# A minibinder against 8-oxo-dGTP diphosphatase

The starting design is an 83-residue minibinder with four helices, modeled against 8-oxo-dGTP diphosphatase from a Deltaproteobacteria bacterium.

Target sequence: MKTLVVTAGLIRDGSQRVLLAKRSEGRFKGCWEFPGGKLEEDESPEDCLRRELREELGVEVTVEGIEEAVWMPYGEFNLLLLLYRCELKAGEPRPLGCDGVRWFRPEELEGLEMPPADVEVARRLRNRWASAAG

Starting design: RRLTARERRRLRRRRRGDDDDGGNDADDYFYSGDDVYLSPEPLRRLLLYLIREYRRSGNPRNRRVLLRLIRILLRHFEEEARQ

In silico complex, binder last:
């Protein structure tokens, strides 16, 4: 069974917004997703994420820890999405490898066009954040 | 200089060919062109890495997510072994 492993970053600003990137190619072109990319055989998930964010957004991040994970069996392949908490260390996000970048408030994630794994991540994050805020 | 993710996808498509029948593979769900999938050995290395991170982490949140991932991958390998 084929397994696609994707690393993604949860990047927040001082207003508790999250950074998303708009897909430029493939089935989910035009959807918003947590920025990141595919894990390659010779790198750790954290190294992969730092590399992908530099390439796609032009930023350097500190990878703080794993925040969420989603496993989706699609019958012909499995997807494993690893979401890491990140802090911007340097640079301003620019759409270097995607069709756009934007900061979203947590409540804006509901109803946003996102790939299925990202929808599940967003649902879990919003539930977690809603419980903390009351 | 390092290629962008977009440039890498285009180069991978050229090396693997451009004709895709549009079946039910990963490209239909998430990406265009051929993606790099982990074979069993790199995926086992990922599992070992996650176990090490679990043992090192003092953050309860991190440990919970890591343990769930470890269990998912172990179940996956158990299922592969039965086939």
């Amino acid at each position: 069974m084929k397994t696609l492993v994707v690393t993604a970053g949860l990047i927040r600003d001082g207003s508790q917004r999250v950074l998303l990137a708009k897909r430029s190619e493939g089935r989910f072109k035009g959807c918003w997703e947590f920025p990141g990319g595919k894990l390659e055989e010779d790198e750790s998930p954290e190294d992969c994420l730092r590399r992908e964010l530099r390439e796609e957004l032009g930023v350097e991040v500190t990878v703080e820890g794993i925040e969420e994970a989603v496993w989706m069996p699609y019958g012909e392949f499995n997807l494993l999405l690893l979401l890491y908490r990140c802090e911007l260390k340097a640079g301003e996000p620019r759409p270097l490898g995607c069709d756009g970048v934007r900061w979203f408030r947590p409540e804006e994630l509901e109803g946003l066009e996102m790939p299925p794994a990202d929808v599940e991540v967003a649902r879990r994050l919003r539930n977690r954040w809603a419980s903390a805020a009351g | 200089r390092r290629l962008t993710a977009r440039e890498r996808r285009r180069l991978r498509r050229r090396r693997r060919g451009d004709d895709d029948d549009g079946g039910n593979d990963a490209d239909d769900y998430f990406y265009s062109g051929d993606d790099v999938y982990l074979s069993p050995e790199p995926l086992r290395r990922l599992l070992l890495y996650l176990i090490r991170e679990y043992r090192r982490s003092g953050n309860p949140r991190n440990r919970r997510v890591l343990l769930r991932l470890i269990r998912i991958l172990l179940r996956h390998f158990e299922e592969e072994a039965r086939q």

The binder's loop around L38 runs along the target strand containing T3. Helix 3 lies against target L39 and P45, while helix 4 crosses target I66, A69 and W71. All structures here are computed, so every effect on binding is a prediction rather than a measurement.

## The central loop and its neighboring helices

Trial 1 changes P to F at position 42 and H to Y at position 76, which rest against target E41 and W71, respectively. The pair is predicted to be harmful. F42 adds contact with target L39, while Y76 leaves W71 and hydrogen-bonds to the target's M1 backbone. Losing the ring contact may be the cost, but neither substitution is isolated.

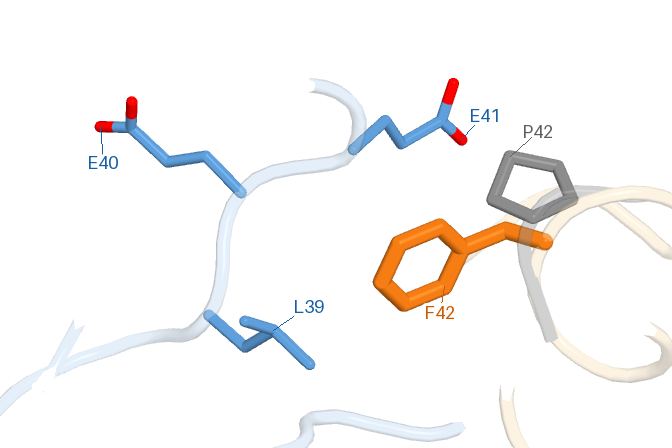
P to F at position 42 beside target L39, E40 and E41, with the old side chain gray, the new one orange and target residues blue. In every panel, a dashed line is a polar contact in that particular model; a bond that most other predictions lack is treated as absent in the text.

Trial 2 changes Y to I at position 37 and L to A at position 38. Y37 touches target K2, L4 and F77; L38 touches target V5 and E41 and forms a backbone hydrogen bond with T3. Predicted affinity is lower. The model cannot place this binder reliably, perhaps because smaller side chains give the loop less grip.

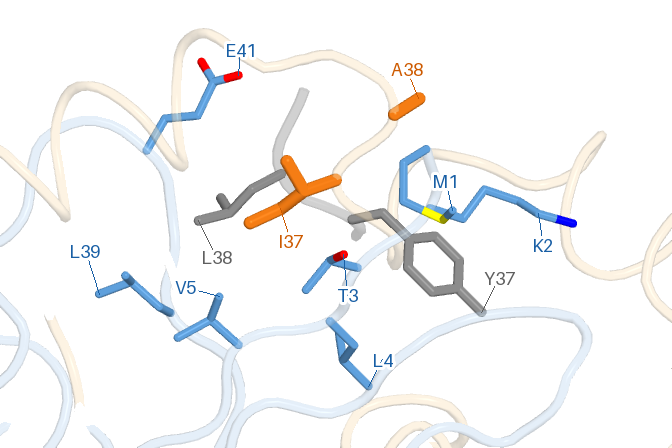
Y to I at position 37 and L to A at position 38, near target K2, T3, L4 and V5.

Trial 3 changes V to D at position 36 and N to R at position 62. V36 grazes target L4, K38 and L39, and N62 hydrogen-bonds to target R85. Predicted binding is improved, and this becomes the current lead. D36 forms a salt bridge with target K38, while R62 lies along target G65 and I66 and hydrogen-bonds to the I66 backbone. Either could contribute.

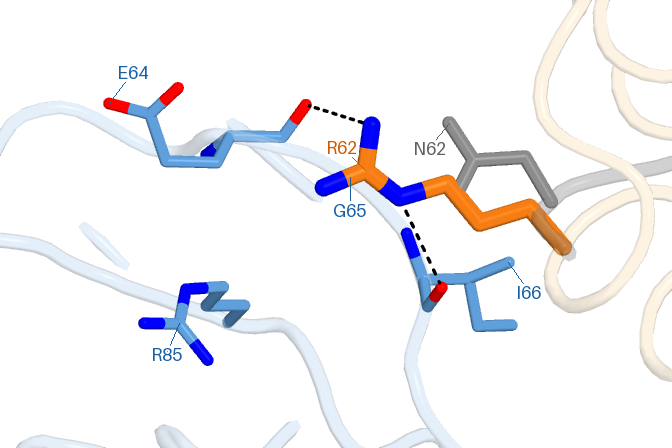
N to R at position 62, with target E64, G65, I66 and R85.

Trial 4 changes L to Y at position 46, which contacts target V5, and E to D at position 80, which hydrogen-bonds to the target's M1 backbone. The pair is predicted to be severely damaging. No dependable pose emerges. Tyrosine may crowd a site suited to leucine, or the shorter aspartate may fall short of M1.

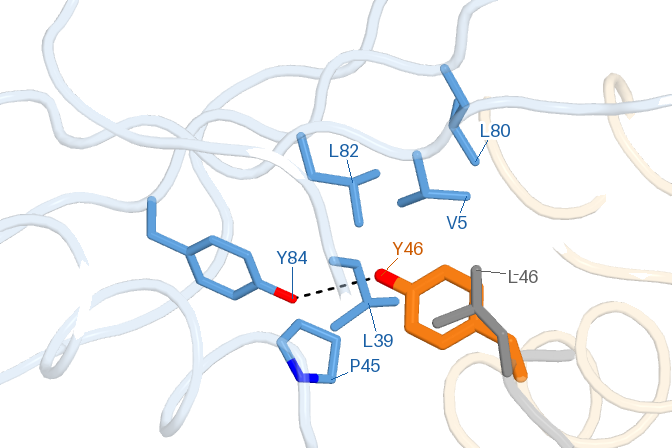
L to Y at position 46, among target V5, L39, P45 and L82.

## Polar contacts around the rim

Trial 5 changes R to Y at position 9, where arginine forms a salt bridge with target E25 but also approaches the like-charged K38. Predicted binding is essentially unchanged, and the lead stays. Y9 finds no lasting partner; the lost attraction and repulsion may roughly cancel.

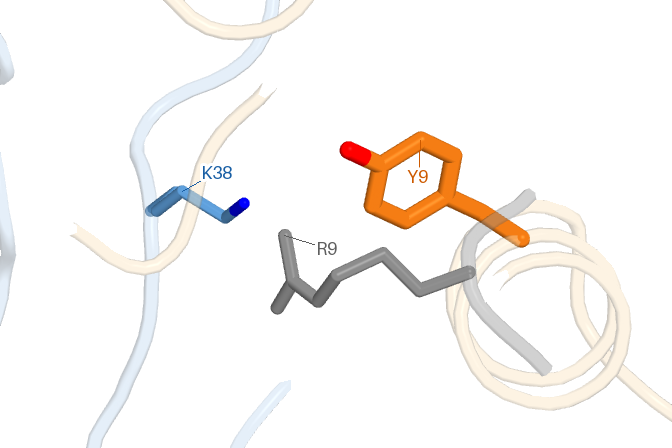
R to Y at position 9 near target K38, with the old binder overlaid on the new pose.

Trial 6 changes D to N at position 36, which pairs with target K38 and sits near the acidic E40. The substitution is predicted to be harmless but is not kept. N36 holds no persistent contact, so the salt bridge appears dispensable. This hints that R62 matters more in trial 3, without proving it.

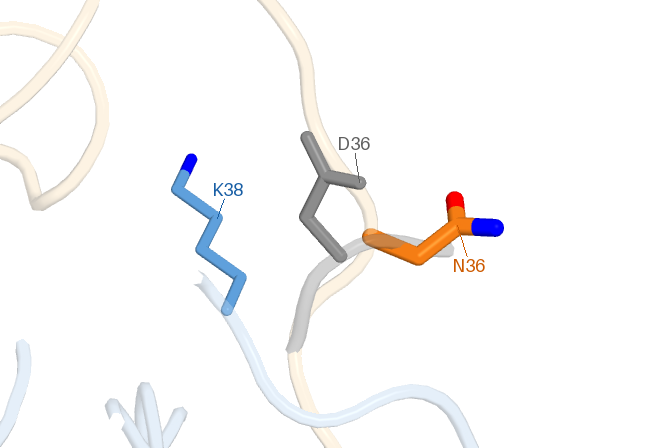
D to N at position 36, beside target K38.

Trial 7 changes H to R at position 76, whose ring lies against target W71. Predicted affinity is lower. R76 still touches W71 and adds target M1, so the contacts alone do not explain the drop. Histidine's compact ring may fit better than either arginine or tyrosine.

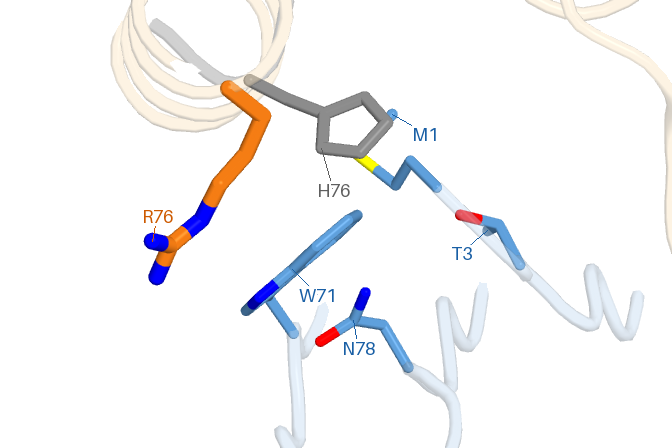
H to R at position 76, with target M1, T3, W71 and N78.

Trial 8 changes R to H at position 6, which has a salt bridge to target E56 and a hydrogen bond to the G97 backbone. This is predicted to be tolerated, without displacing the lead. H6 keeps neither interaction, suggesting that they add little, as is common for exposed polar contacts competing with water.

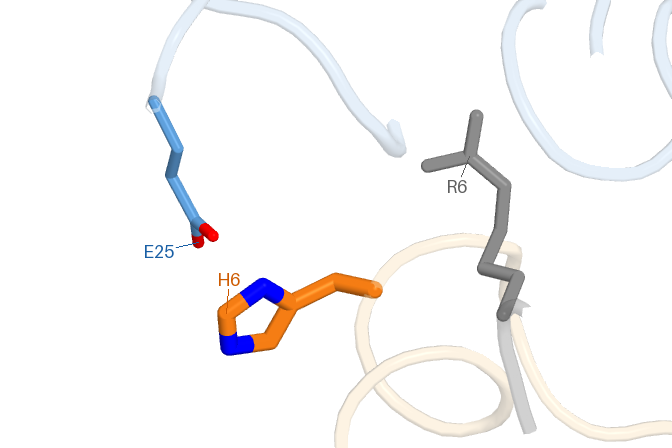
R to H at position 6 near target E25, with the old binder overlaid on the new pose.

Trial 9 changes A to L at position 5, which just brushes target E40. Predicted binding is about the same, and alanine stays. L5 only skims target E52, E55 and G97, a polar patch that probably offers leucine little to bury against.

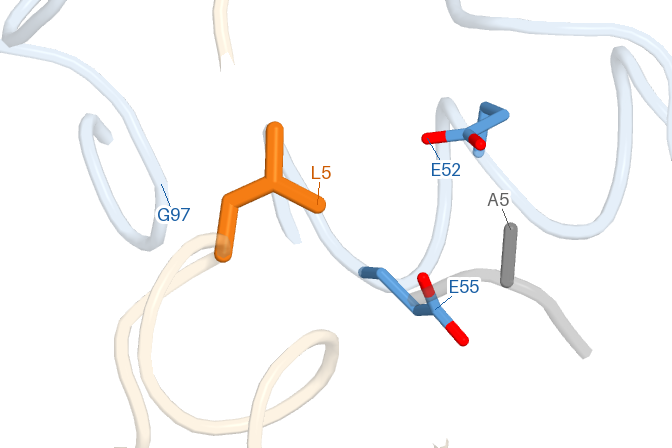
A to L at position 5 near target E52, E55 and G97, with the old binder overlaid on the new pose.

## Helix 4 and the surrounding surface

Trial 10 changes R to D at position 2, D to E at 28, L to A at 66 and E to Q at 80. The old residues respectively graze target E40, approach E25, contact I66 and hydrogen-bond to the M1 backbone. Predicted binding is sharply reduced. The pose moves: Q80 keeps the hydrogen bond and E28 brushes target R27, but D2 and A66 lack stable contacts. Lost hydrophobic cover over target I66 is one plausible cause.

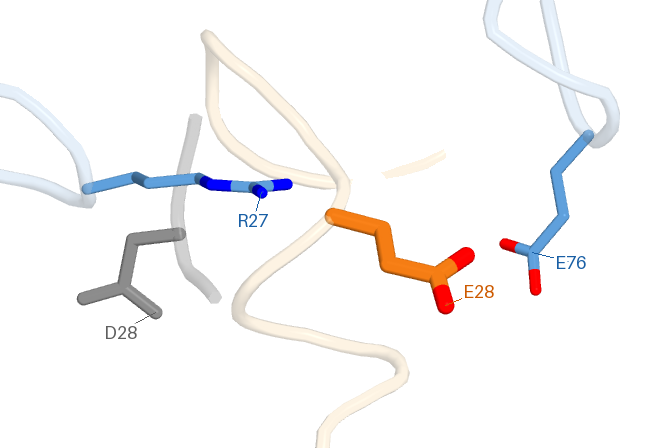
D to E at position 28 near target R27 and E76, with the old binder overlaid on the new pose.

Trial 11 changes R to Y at position 2, Y to L at 29, Y to M at 37 and I to F at 72. In order, the old residues graze target E40, touch F28, span K2 to L4 plus F77, and meet W71. The set is predicted to be harmful. The binder shifts, Y2 and L29 are disengaged, and F72 still meets W71. M37 keeps only target K2 and F77, suggesting that tyrosine covers the strand better, though the effects cannot be separated.

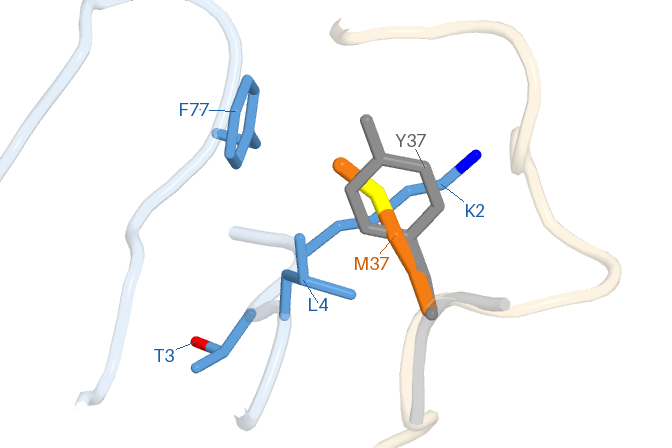
Y to M at position 37, with target K2, T3, L4 and F77.

Trial 12 changes L to I at position 69, which nestles against target A69, L80 and L82. This is predicted to be advantageous and gives the current lead. I69 retains A69 and L80 but loses L82, while binder D28 and F30 gain backbone hydrogen bonds elsewhere. The differently branched side chain may seat the binder better, although its own contacts do not explain the gain.

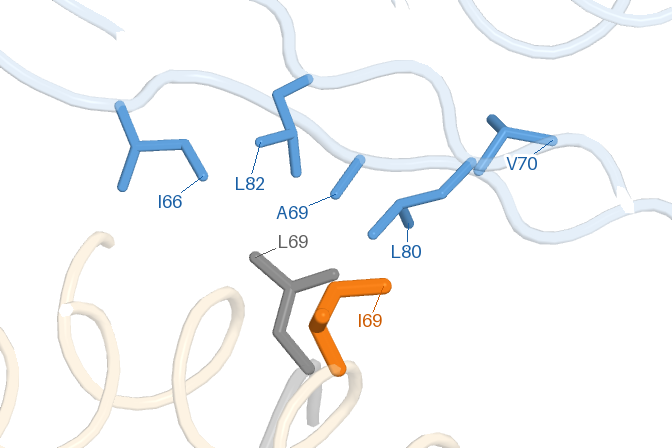
L to I at position 69, among target I66, A69, L80 and L82.

Trial 13 changes S to P at position 32, P to Q at 42, Y to R at 54 and R to M at 61. S32 skims target L4 and K38, P42 touches target E41, and Y54 has no regular partner. R61 pairs with target E67 but lies against the positive R128. Predicted affinity is higher, and all four substitutions enter the current lead.

M61 touches both E67 and R128 without charge repulsion, a possible source of the gain. P32 still skims K38, Q42 keeps E41 and R54 remains free, while binder E53 gains a hydrogen bond to target Y84. No substitution can be credited alone.

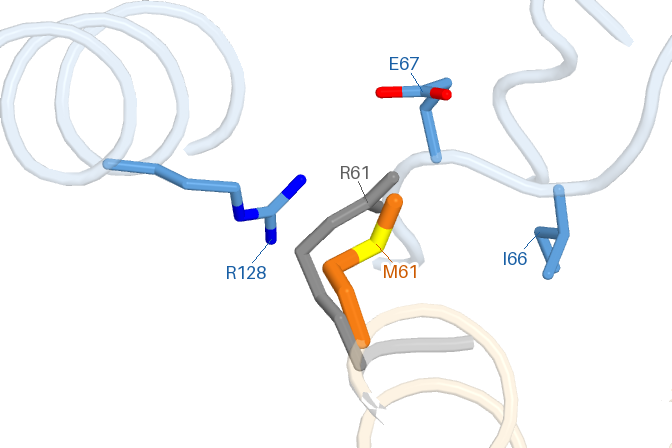
R to M at position 61, with target I66, E67 and R128.

Trial 14 changes Y to V at position 29 and I to F at position 72, which contact target F77 and W71, respectively. The pair is predicted to be damaging. V29 touches target L4 instead, F72 stays on W71, and binder L46 loses target L39, P45 and L82. As in trial 11, removing the tyrosine or enlarging position 72 may disturb the fit.

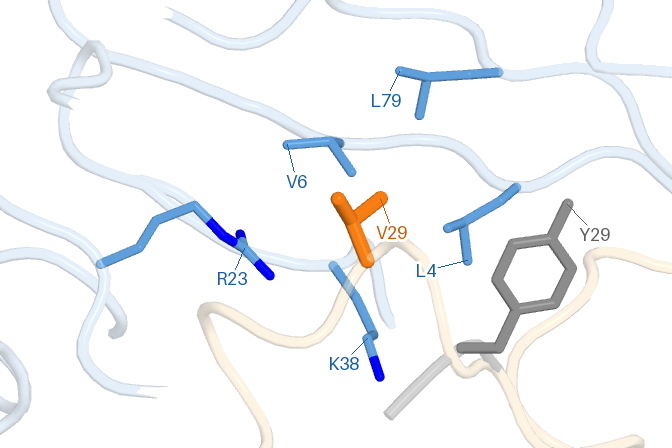
Y to V at position 29 near target L4, V6 and L79, with the old binder overlaid on the new pose.

## Helix 1 and the loops

Trial 15 changes A to R at position 5, which in this lead grazes target E55. Predicted binding is largely unchanged, so alanine remains. R5 forms a salt bridge with target E56 but approaches the positive R23. Together with the leucine variant, this suggests a permissive position.

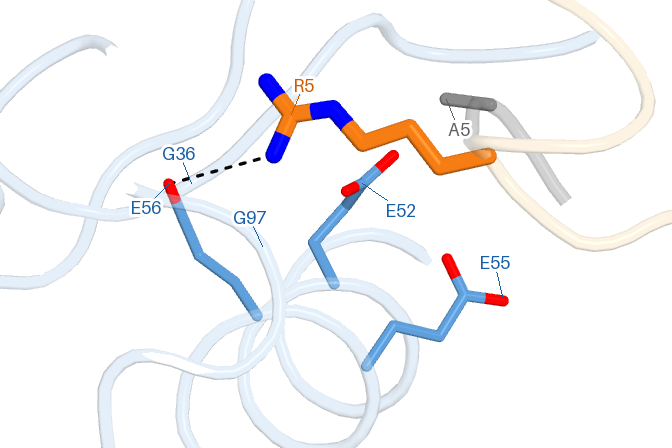
A to R at position 5, near target E52, E55 and E56.

Trial 16 changes D to G at position 19 and Y to G at position 31, neither of which consistently touches the target in the current lead. The pair is predicted to be harmless and is not adopted. The glycines make no lasting contact either, so little seems to be lost.

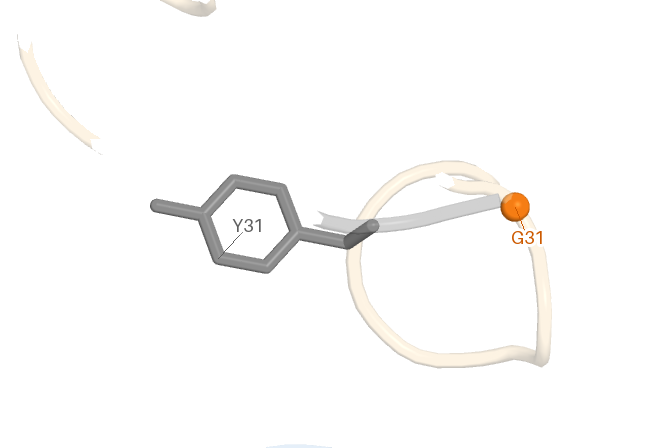
Y to G at position 31, with the old binder overlaid on the new pose and no target residue near enough to draw.

Trial 17 changes only Y to G at position 31, again removing a ring without a regular partner. This is predicted to be tolerated, and the lead stands. G31 stays unengaged while binder P32 reaches target L4, supporting the view that this ring is dispensable.

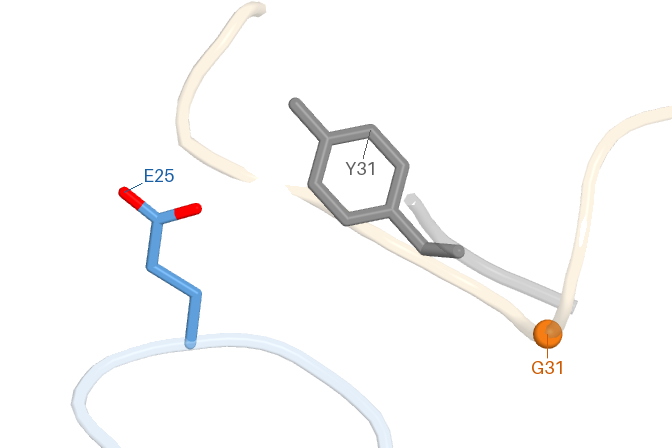
Y to G at position 31, with target E25.

## What the target favors

The best design comes from trial 13 and carries the substitutions from trials 3, 12 and 13. Its interface is modeled with confidence, and its predicted binding is greatly improved over the start.

Final design: RRLTARERRRLRRRRRGDDDDGGNDADDYFYPGDDDYLSPEQLRRLLLYLIRERRRSGNPMRRRVLLRIIRILLRHFEEEARQ

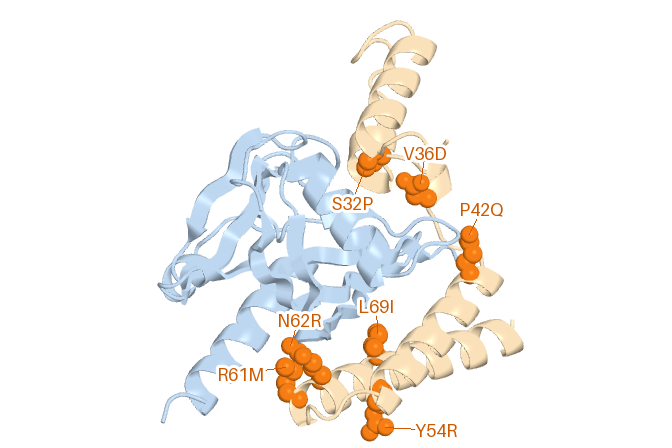
The final complex, with the target pale blue, the binder pale orange and side chains that differ from the start as orange spheres.

The predictions favor a closely fitted, largely hydrophobic interface. In the binder, they favor aromatic Y37 and aliphatic L38 along the target's first strand, L46 against target V5, L39 and P45, and Y29 near target F77. On helix 4, they favor L66 over target I66, branched I69 against target A69 and L80, and I72 and compact H76 against target W71. Long R62 reaching the target backbone and neutral M61 beside target R128 also belong to improved designs. Of these preferences, only those at 69 and 76 rest on single substitutions.

The predictions argue against arginine at binder position 76 and, less directly, against shrinking 29, 37, 38, 66 or 80, or placing bulky aromatics at 46 or 72. Binder positions 5, 6, 9, 19, 31 and 36 accept the changes tried, and salt bridges along this rim bring little predicted benefit.